# Nanobody designs against a GspE N-terminal domain-containing protein

The target was a type II secretion system protein GspE N-terminal domain-containing protein from Spirochaetota.

Target sequence (possibly a single domain): MQIGQMLIQEGLITKEELNVGLALQRYKRKNQKLGEILIDIGYLTIKDFEQILFMQLQDIDLEKELEQV

Starting nanobody, numbered sequentially along the chain: QVQLQESGGGLVQPGGSLRLSCAASGRTSSSDANSWFRQAPGKEREFVAVAIFAYGSIFYADSVQGRFTVSRDDAKNTVYLQMNSLKPEDTAVYYCAIKVELPSGRLETYWGQGTQVTVSS

The predicted pose of the binder on its target:
């Protein structure tokens, strides 16, 4: 699952706020990751971003465990 | 809680100007993210501007760059959107929004009710 979709599902940002981050990434900050942009513009805290990254890594580990069984 | 009230919308001819105001009540900070969005009939709500005044960070959508300016009056806790060289394509309901840190440390977004801007001959 892409990080933007996870942020919305967890209620951390709105769809409108995600679109701001994406627009800034496309036009002004092409080499900056979306989460970093959202933190820089005040839509996301570092704590919540780290929690989402942790959840994403757990999803990958679970998928690997299920494939081995 | 934060409440936002937009004002300053109206009918204006192409090439004209308007200044929108977004007055906030409740606890806010110059470190909060202040945003303007707009929604034309039959379209999705689109980004206009975002600002964090404490950092001097102000960004605009490409469609309004050079024509619109965001500013803040700290004493009145009010954010402005100065709209110059208005075009019929700028016709929309304009919304202000603010993302505020709650005592829990969680961020919460508050929206105004919107103000209509109509650019027409």
């Amino acid at each position: 699952m892409q990080i933007g979709q996870m942020l919305i599902q967890e209620g951390l940002i709105t769809k409108e706020e995600l679109n701001v981050g994406l627009a800034l990434q496309r036009y002004k900050r092409k080499n900056q990751k979306l989460g970093e942009i959202l933190i820089d513009i005040g839509y996301l805290t570092i704590k919540d971003f780290e929690q989402i990254l942790f959840m994403q890594l757990q999803d990958i580990d679970l998928e690997k465990e299920l494939e081995q069984v | 809680q934060v409440q936002l009230q937009e004002s300053g919308g109206g009918l204006v001819q192409p090439g004209g100007s308007l200044r929108l105001s977004c007055a906030a009540s409740g606890r806010t900070s110059s470190s909060d993210a202040n945003s303007w969005f707009r929604q034309a009939p039959g379209k999705e709500r689109e980004f206009v501007a975002v600002a964090i005044f404490a950092y001097g960070s102000i960004f605009y959508a490409d469609s309004v760059q050079g024509r619109f300016t965001v500013s803040r009056d700290d004493a009145k806790n009010t954010v402005y959107l100065q709209m110059n060289s208005l075009k019929p394509e700028d016709t929309a309901v304009y919304y202000c929004a603010i993302k505020v840190e709650l005592p829990s440390g969680r961020l919460e977004t508050y929206w105004g009710q919107g103000t209509q801007v109509t650019v027409s001959s």

All structures and binding effects here were computed, and only experiments could confirm them.

## Design 1: L107E+T109H

Both substitutions fell in the binder's CDR3, where Leu107 lay against target Tyr43, Leu44 and Thr45, and Thr109 hydrogen-bonded to target Glu17. Basically, L107E+T109H pushed predicted binding downward, so the starting design remained the reference for comparison.

The variant could not be placed reliably on the target. A charge on a largely nonpolar patch or a ring crowding Glu17 could have been responsible, but the two effects were not separated.

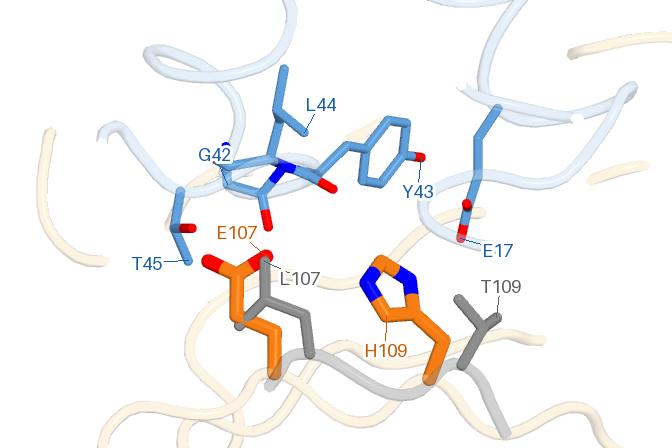
L107E+T109H, laid onto the earlier design's pose near target Glu17 and Gly42 to Thr45, with old side chains gray, new ones orange and target residues blue. Dashes in these pictures mark polar contacts in a single prediction; a bond that most other predictions lack is treated as absent in the text.

## Design 2: I52Y

Ile52, in the binder's CDR2, touched target Ile41. According to the structural model, I52Y increased binding to the target, and this design became the reference.

Tyr52 kept the Ile41 contact and reached target Gly42 too. Binder Val50 also met Ile41, and binder Ser57 gained a hydrogen bond to the target's Asp40 backbone, while framework residues Glu44 and Arg45 lost contact with target Lys15 and Glu16. Glycine leaves the backbone exposed, and a broad ring probably covered that surface better than isoleucine.

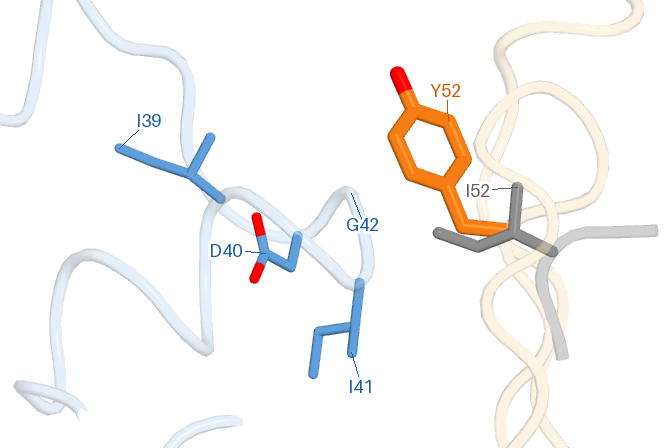
I52Y beside target Ile39, Asp40, Ile41 and Gly42.

## Design 3: L107V

In the new reference, binder Leu107 rested on target Leu44 and Thr45. For L107V, the model expected binding to fall sharply, and leucine was retained.

No dependable binding arrangement emerged. Valine is also nonpolar, but it is shorter and branches closer to the backbone, so it may have failed to reach the patch.

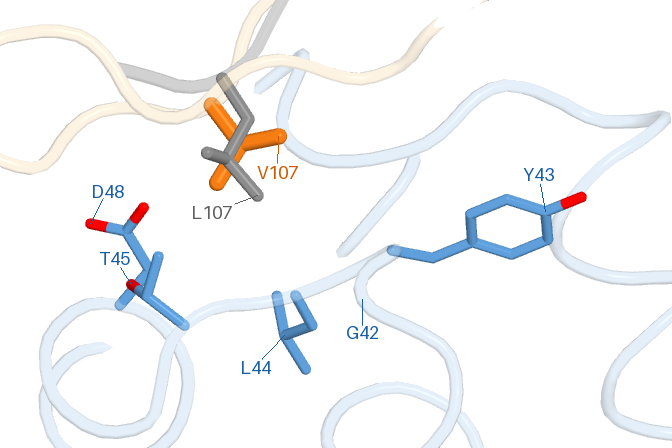
L107V with target Gly42 to Thr45 and Asp48.

## Design 4: L107F

This substitution put an aromatic ring in place of the binder leucine that met target Leu44 and Thr45. Basically, L107F pushed modelled binding far downward, and the reference stood.

The complex was again too uncertain to read contacts from. With both a smaller and a larger nonpolar residue faring badly, the site appeared to depend on leucine's shape as well as its hydrophobicity.

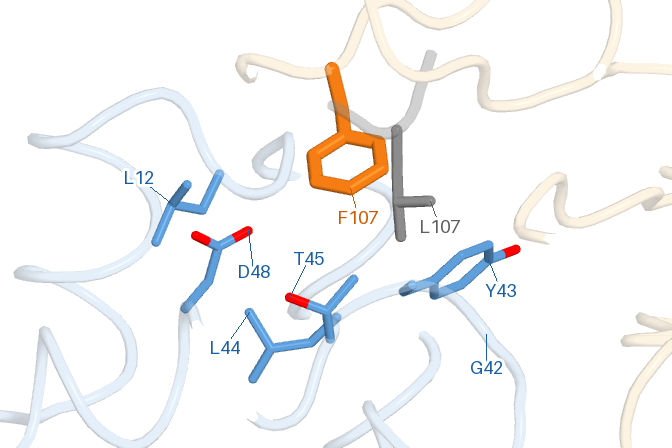
L107F with target Leu12, Gly42 to Thr45 and Asp48.

## Design 5: Y52G

Binder Tyr52 covered target Ile41 and Gly42, and glycine removed its side chain altogether. According to the structural model, Y52G decreased binding to the target, so tyrosine stayed.

Gly52 only grazed Ile41, and binder Phe47 lost its contact with target Leu24. Predicted binding was thus better with tyrosine than with either isoleucine or glycine, suggesting that surface coverage mattered here.

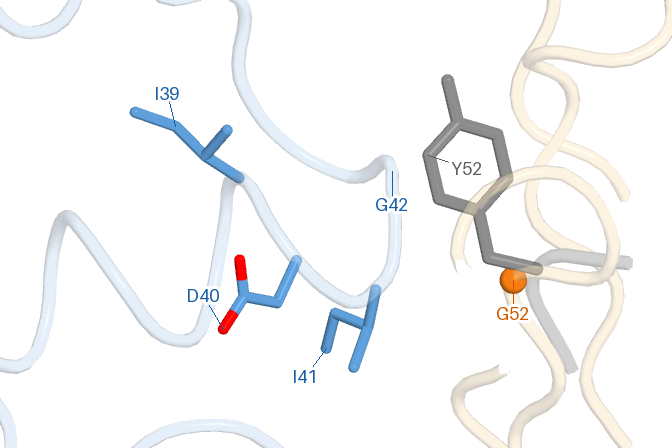
Y52G beside target Ile39 to Gly42.

## Design 6: S57Y

Ser57, in the binder's CDR2, hydrogen-bonded to the backbone of target Asp40. For S57Y, the model expected binding to hold about level, and the substitution was not carried forward.

Tyr57 gave up that bond and leaned against target Arg29 and Asp40. Binder Tyr52 also reached Asp40, and the binder's Glu44 and Arg45 regained their contacts with target Lys15 and Glu16. The added contacts may simply have offset the lost hydrogen bond.

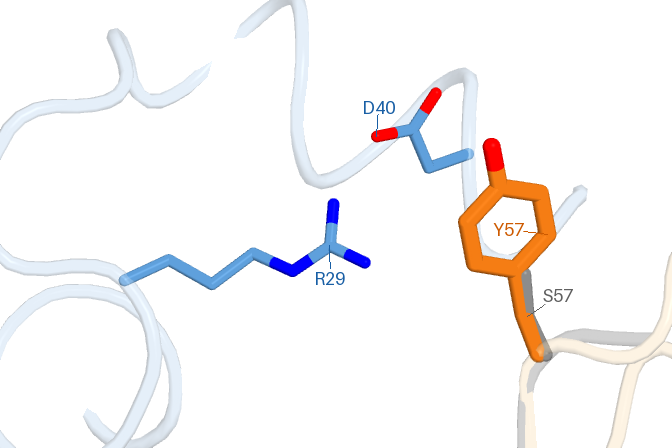
S57Y next to target Arg29 and Asp40.

## Design 7: S35M

Ser35, in the binder's CDR1, formed a hydrogen bond with target Tyr43. Basically, S35M pushed computed binding steeply downward, and serine was kept.

The model found no convincing placement for the nanobody. Methionine lacks serine's hydroxyl and is much longer, so it probably both removed the bond and crowded the tyrosine.

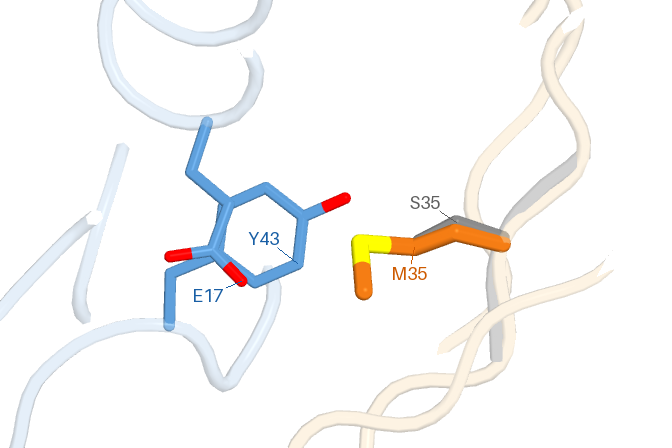
S35M, laid onto the earlier design's pose, with target Glu17 and Tyr43.

## Design 8: A33K+R106L

Binder Ala33, in CDR1, sat against target Gly42 and Tyr43, whereas Arg106, in CDR3, had no lasting contact with the target. According to the structural model, A33K+R106L greatly decreased binding to the target, and neither substitution was kept.

The binding geometry was left unresolved. A long, charged lysine might not have fitted where a methyl group had been, but an effect of R106L on the shape of CDR3 could not be excluded.

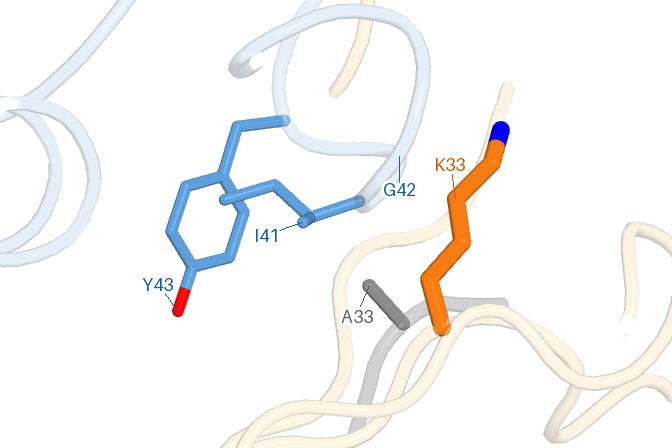
A33K beside target Ile41, Gly42 and Tyr43.

## Design 9: S35F

Phenylalanine replaced the binder serine that hydrogen-bonded to target Tyr43. For S35F, the model expected binding to fall a long way, leaving the reference unchanged.

No trustworthy complex was obtained. Aromatic rings can stack favorably, but this one probably lacked room beside Tyr43, and it could not supply the hydroxyl's hydrogen bond.

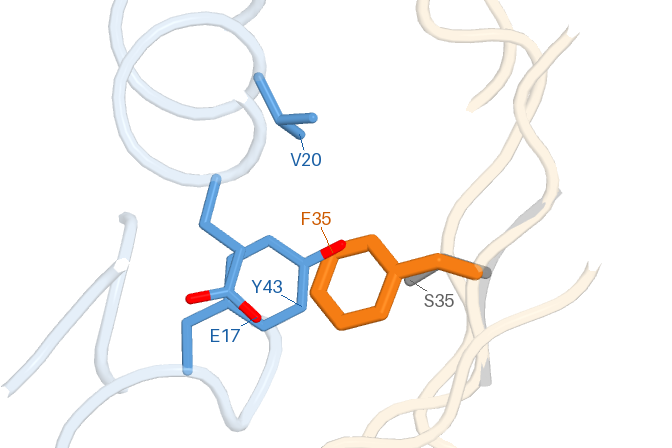
S35F, laid onto the earlier design's pose, with target Glu17, Val20 and Tyr43.

## Design 10: S35V

Binder Ser35, the partner of target Tyr43, was next exchanged for the more compact valine. Basically, S35V pushed predicted binding well downward, and serine again stayed.

This variant also lacked a reliable placement. Since even a modest nonpolar side chain fared badly, the simplest explanation for all three substitutions was loss of the hydroxyl, although a very tight space would also account for them.

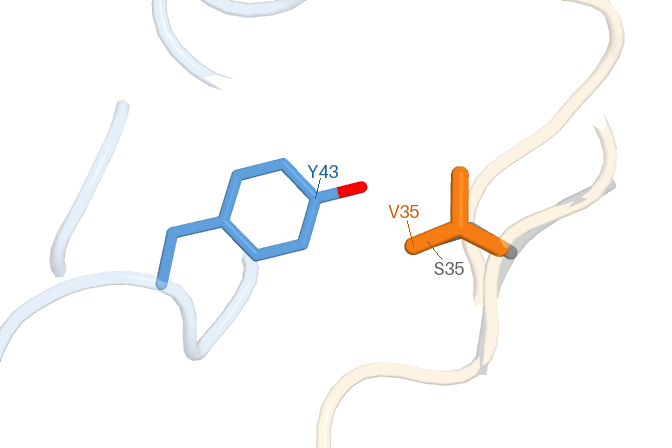
S35V, laid onto the earlier design's pose, with target Tyr43.

## Design 11: F59D

Phe59, in the binder's CDR2, contacted target Leu24, Arg29 and Ile41. According to the structural model, F59D increased binding to the target, making this design the reference.

Asp59 lost Ile41 but still touched Leu24 and formed a salt bridge with Arg29. Binder Ser57 also gained a hydrogen bond to that arginine. With target Lys28 next door, this surface was positively charged, which probably suited a carboxylate better than a ring.

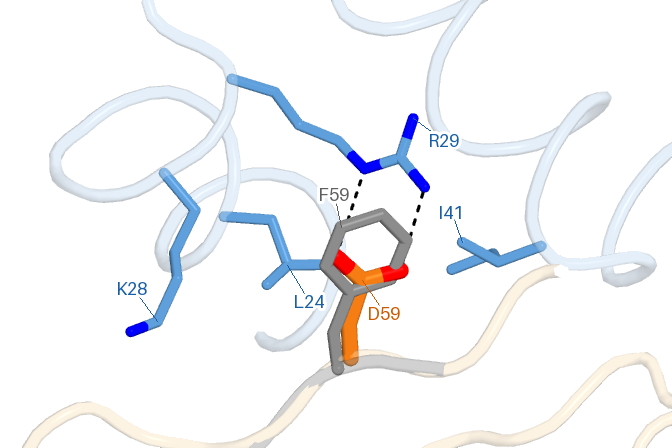
F59D among target Leu24, Lys28, Arg29 and Ile41.

## Design 12: D59A

Binder Asp59 touched target Leu24 and paired with target Arg29. For D59A, the model expected binding to fall markedly, so aspartate was retained.

The nanobody's position became uncertain. Alanine offered no charge and little nonpolar surface, which suggested that the earlier gain had come from more than removing phenylalanine's bulk.

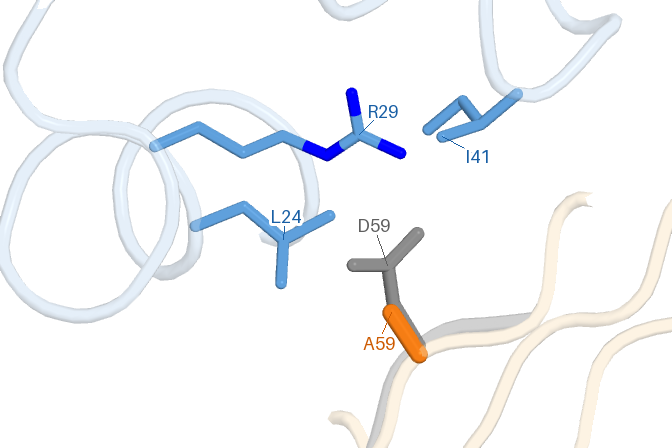
D59A, laid onto the earlier design's pose, with target Leu24, Arg29 and Ile41.

## Design 13: V50M

Val50, in the binder's CDR2, lay against both Ile41 and Tyr43 of the target. Basically, V50M pushed modelled binding downward, and valine stayed.

Met50 kept Ile41 but lost Tyr43. The short, branched valine apparently fitted between the two better than a longer, flexible chain.

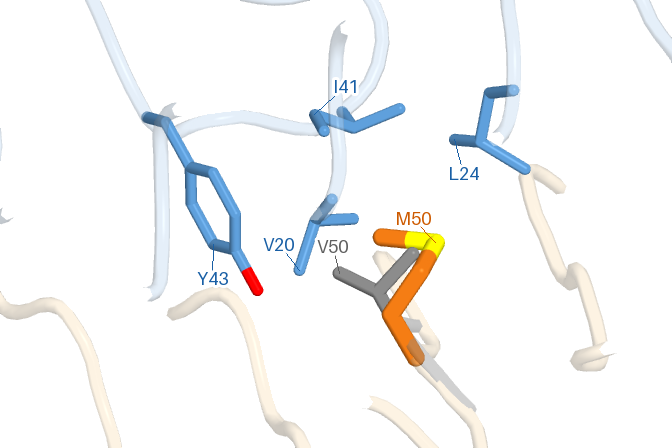
V50M with target Val20, Leu24, Ile41 and Tyr43.

## Design 14: D59I

Isoleucine replaced the binder aspartate that met target Leu24 and formed a salt bridge with target Arg29. According to the structural model, D59I decreased binding to the target, and the reference was unchanged.

Ile59 touched target Leu24 and Lys28, but the salt bridge was gone. So were the hydrogen bond from binder Ser57 to Arg29 and the contact of binder Phe47 with Leu24. Nonpolar contact may have made the predicted loss milder than with alanine, without replacing the charge pair.

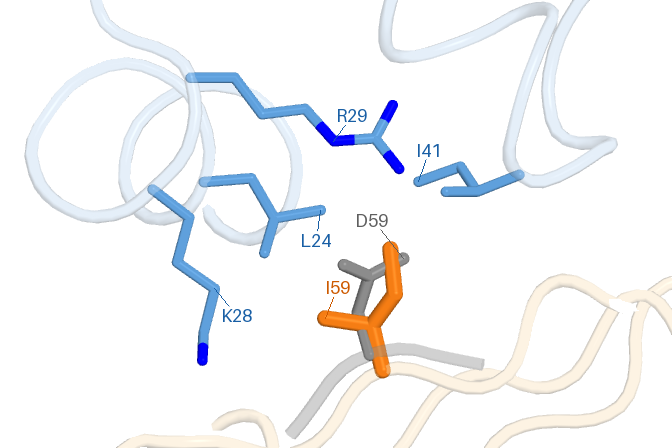
D59I among target Leu24, Lys28, Arg29 and Ile41.

## Design 15: E108Q+T109M

In the binder's CDR3, Glu108 made no consistent target contact, while Thr109 touched and hydrogen-bonded to target Glu17. For E108Q+T109M, the model expected binding to rise, and both substitutions entered the reference.

Gln108 still had no steady partner. Met109 lost the hydrogen bond but spanned target Glu17 and Tyr43. Binder Arg45 gained a salt bridge with target Glu16, and Asp59 took over the one to target Lys28 from binder Asp62. Binder Lys99 lost its hydrogen bond to the target's Leu12 backbone.

Methionine's reach to Tyr43 could have helped, as could removing a negative charge near the acidic Glu16 and Glu17. Neither substitution was tested alone.

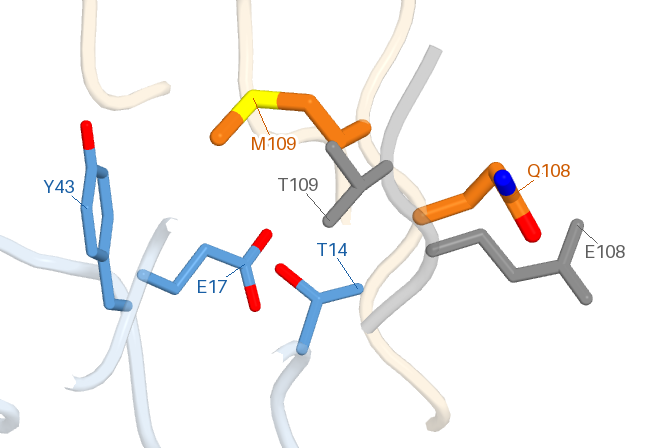
E108Q+T109M near target Thr14, Glu17 and Tyr43.

## Design 16: D59F+M109S

Binder Asp59 now touched target Leu24 and paired with both Lys28 and Arg29, while binder Met109 lay on target Glu17 and Tyr43. Basically, D59F+M109S pushed computed binding far downward, and the pair was dropped.

Phe59 contacted Leu24, Arg29 and Ile41 without salt bridges, and Ser109 hydrogen-bonded to Glu17 but missed Tyr43. The binder regained its Asp62 and Lys99 bonds to target Lys28 and Leu12. It lost the links from Arg45, Ser57 and the Asp62 side chain to target Glu16, Arg29 and Tyr27, respectively. Design 11 suggested that restoring phenylalanine explained some of the decline, but serine's share was unknown.

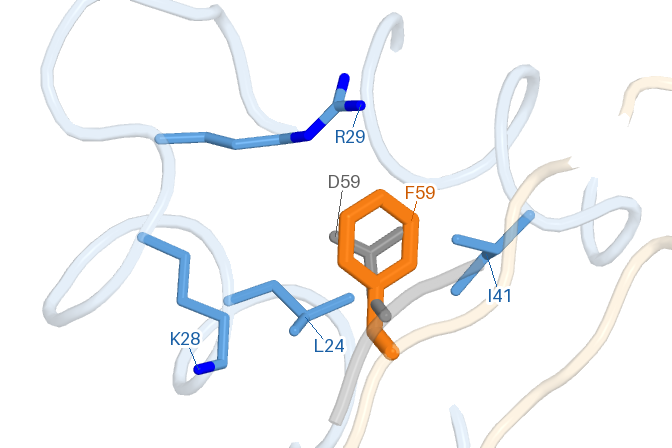
D59F among target Leu24, Lys28, Arg29 and Ile41.

## Design 17: D59W+M109Y

Aromatic residues replaced binder Asp59, at target Leu24, Lys28 and Arg29, and binder Met109, at target Glu17 and Tyr43. According to the structural model, D59W+M109Y strongly decreased binding to the target, so the reference stood.

No credible bound arrangement was found. Tryptophan removed the charge that complemented the basic patch, and either ring might have been too bulky, but their contributions could not be told apart.

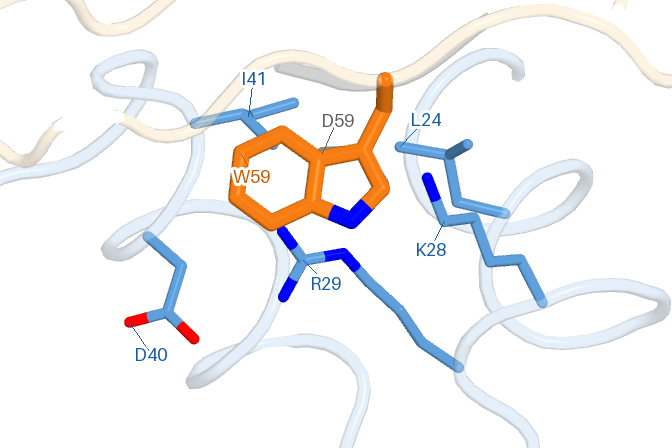
D59W, laid onto the earlier design's pose, with target Leu24, Lys28, Arg29, Asp40 and Ile41.

## The resulting nanobody

Design 15 was the best overall, carrying I52Y+F59D+E108Q+T109M. Its predicted binding was far better than that of the starting design, and its interface was modelled with moderate confidence.

Final sequence: QVQLQESGGGLVQPGGSLRLSCAASGRTSSSDANSWFRQAPGKEREFVAVAYFAYGSIDYADSVQGRFTVSRDDAKNTVYLQMNSLKPEDTAVYYCAIKVELPSGRLQMYWGQGTQVTVSS

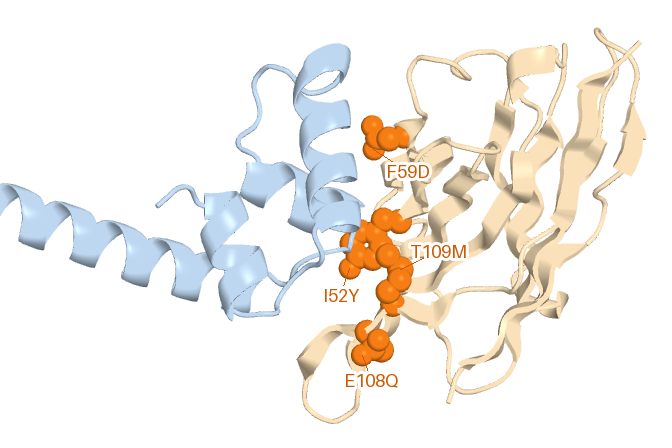
The whole final complex, with the target pale blue, the binder pale orange and the side chains that differ from the start as orange spheres.

## What this target wanted from a binder

The predictions favored a close fit around the target's Ile41 to Thr45 stretch. On the binder, that meant a small hydroxyl at position 35 to bond with Tyr43, a compact valine at 50, a broad tyrosine over Ile41 and Gly42 at 52, and leucine at 107. Alanine at 33 and methionine at 109, alongside Gln108, also belonged to the preferred design, though the evidence for them came only from paired substitutions.

The predictions also favored complementary charges, most clearly aspartate at binder position 59 facing target Lys28 and Arg29. Binder Lys99 and Arg45 paired with target Glu17 and Glu16 but were never varied. Also untested were the framework contacts of Phe37, Phe47 and Trp111 across target Glu16, Val20 and Leu24, and the backbone hydrogen bonds from binder residues 60 to 62 to target Tyr27. Position 57 accepted serine or tyrosine about equally.

The substitutions to avoid, according to the predictions, were nonpolar residues at binder positions 35 and 59, methionine at 50, glycine at 52, and either valine or phenylalanine at 107.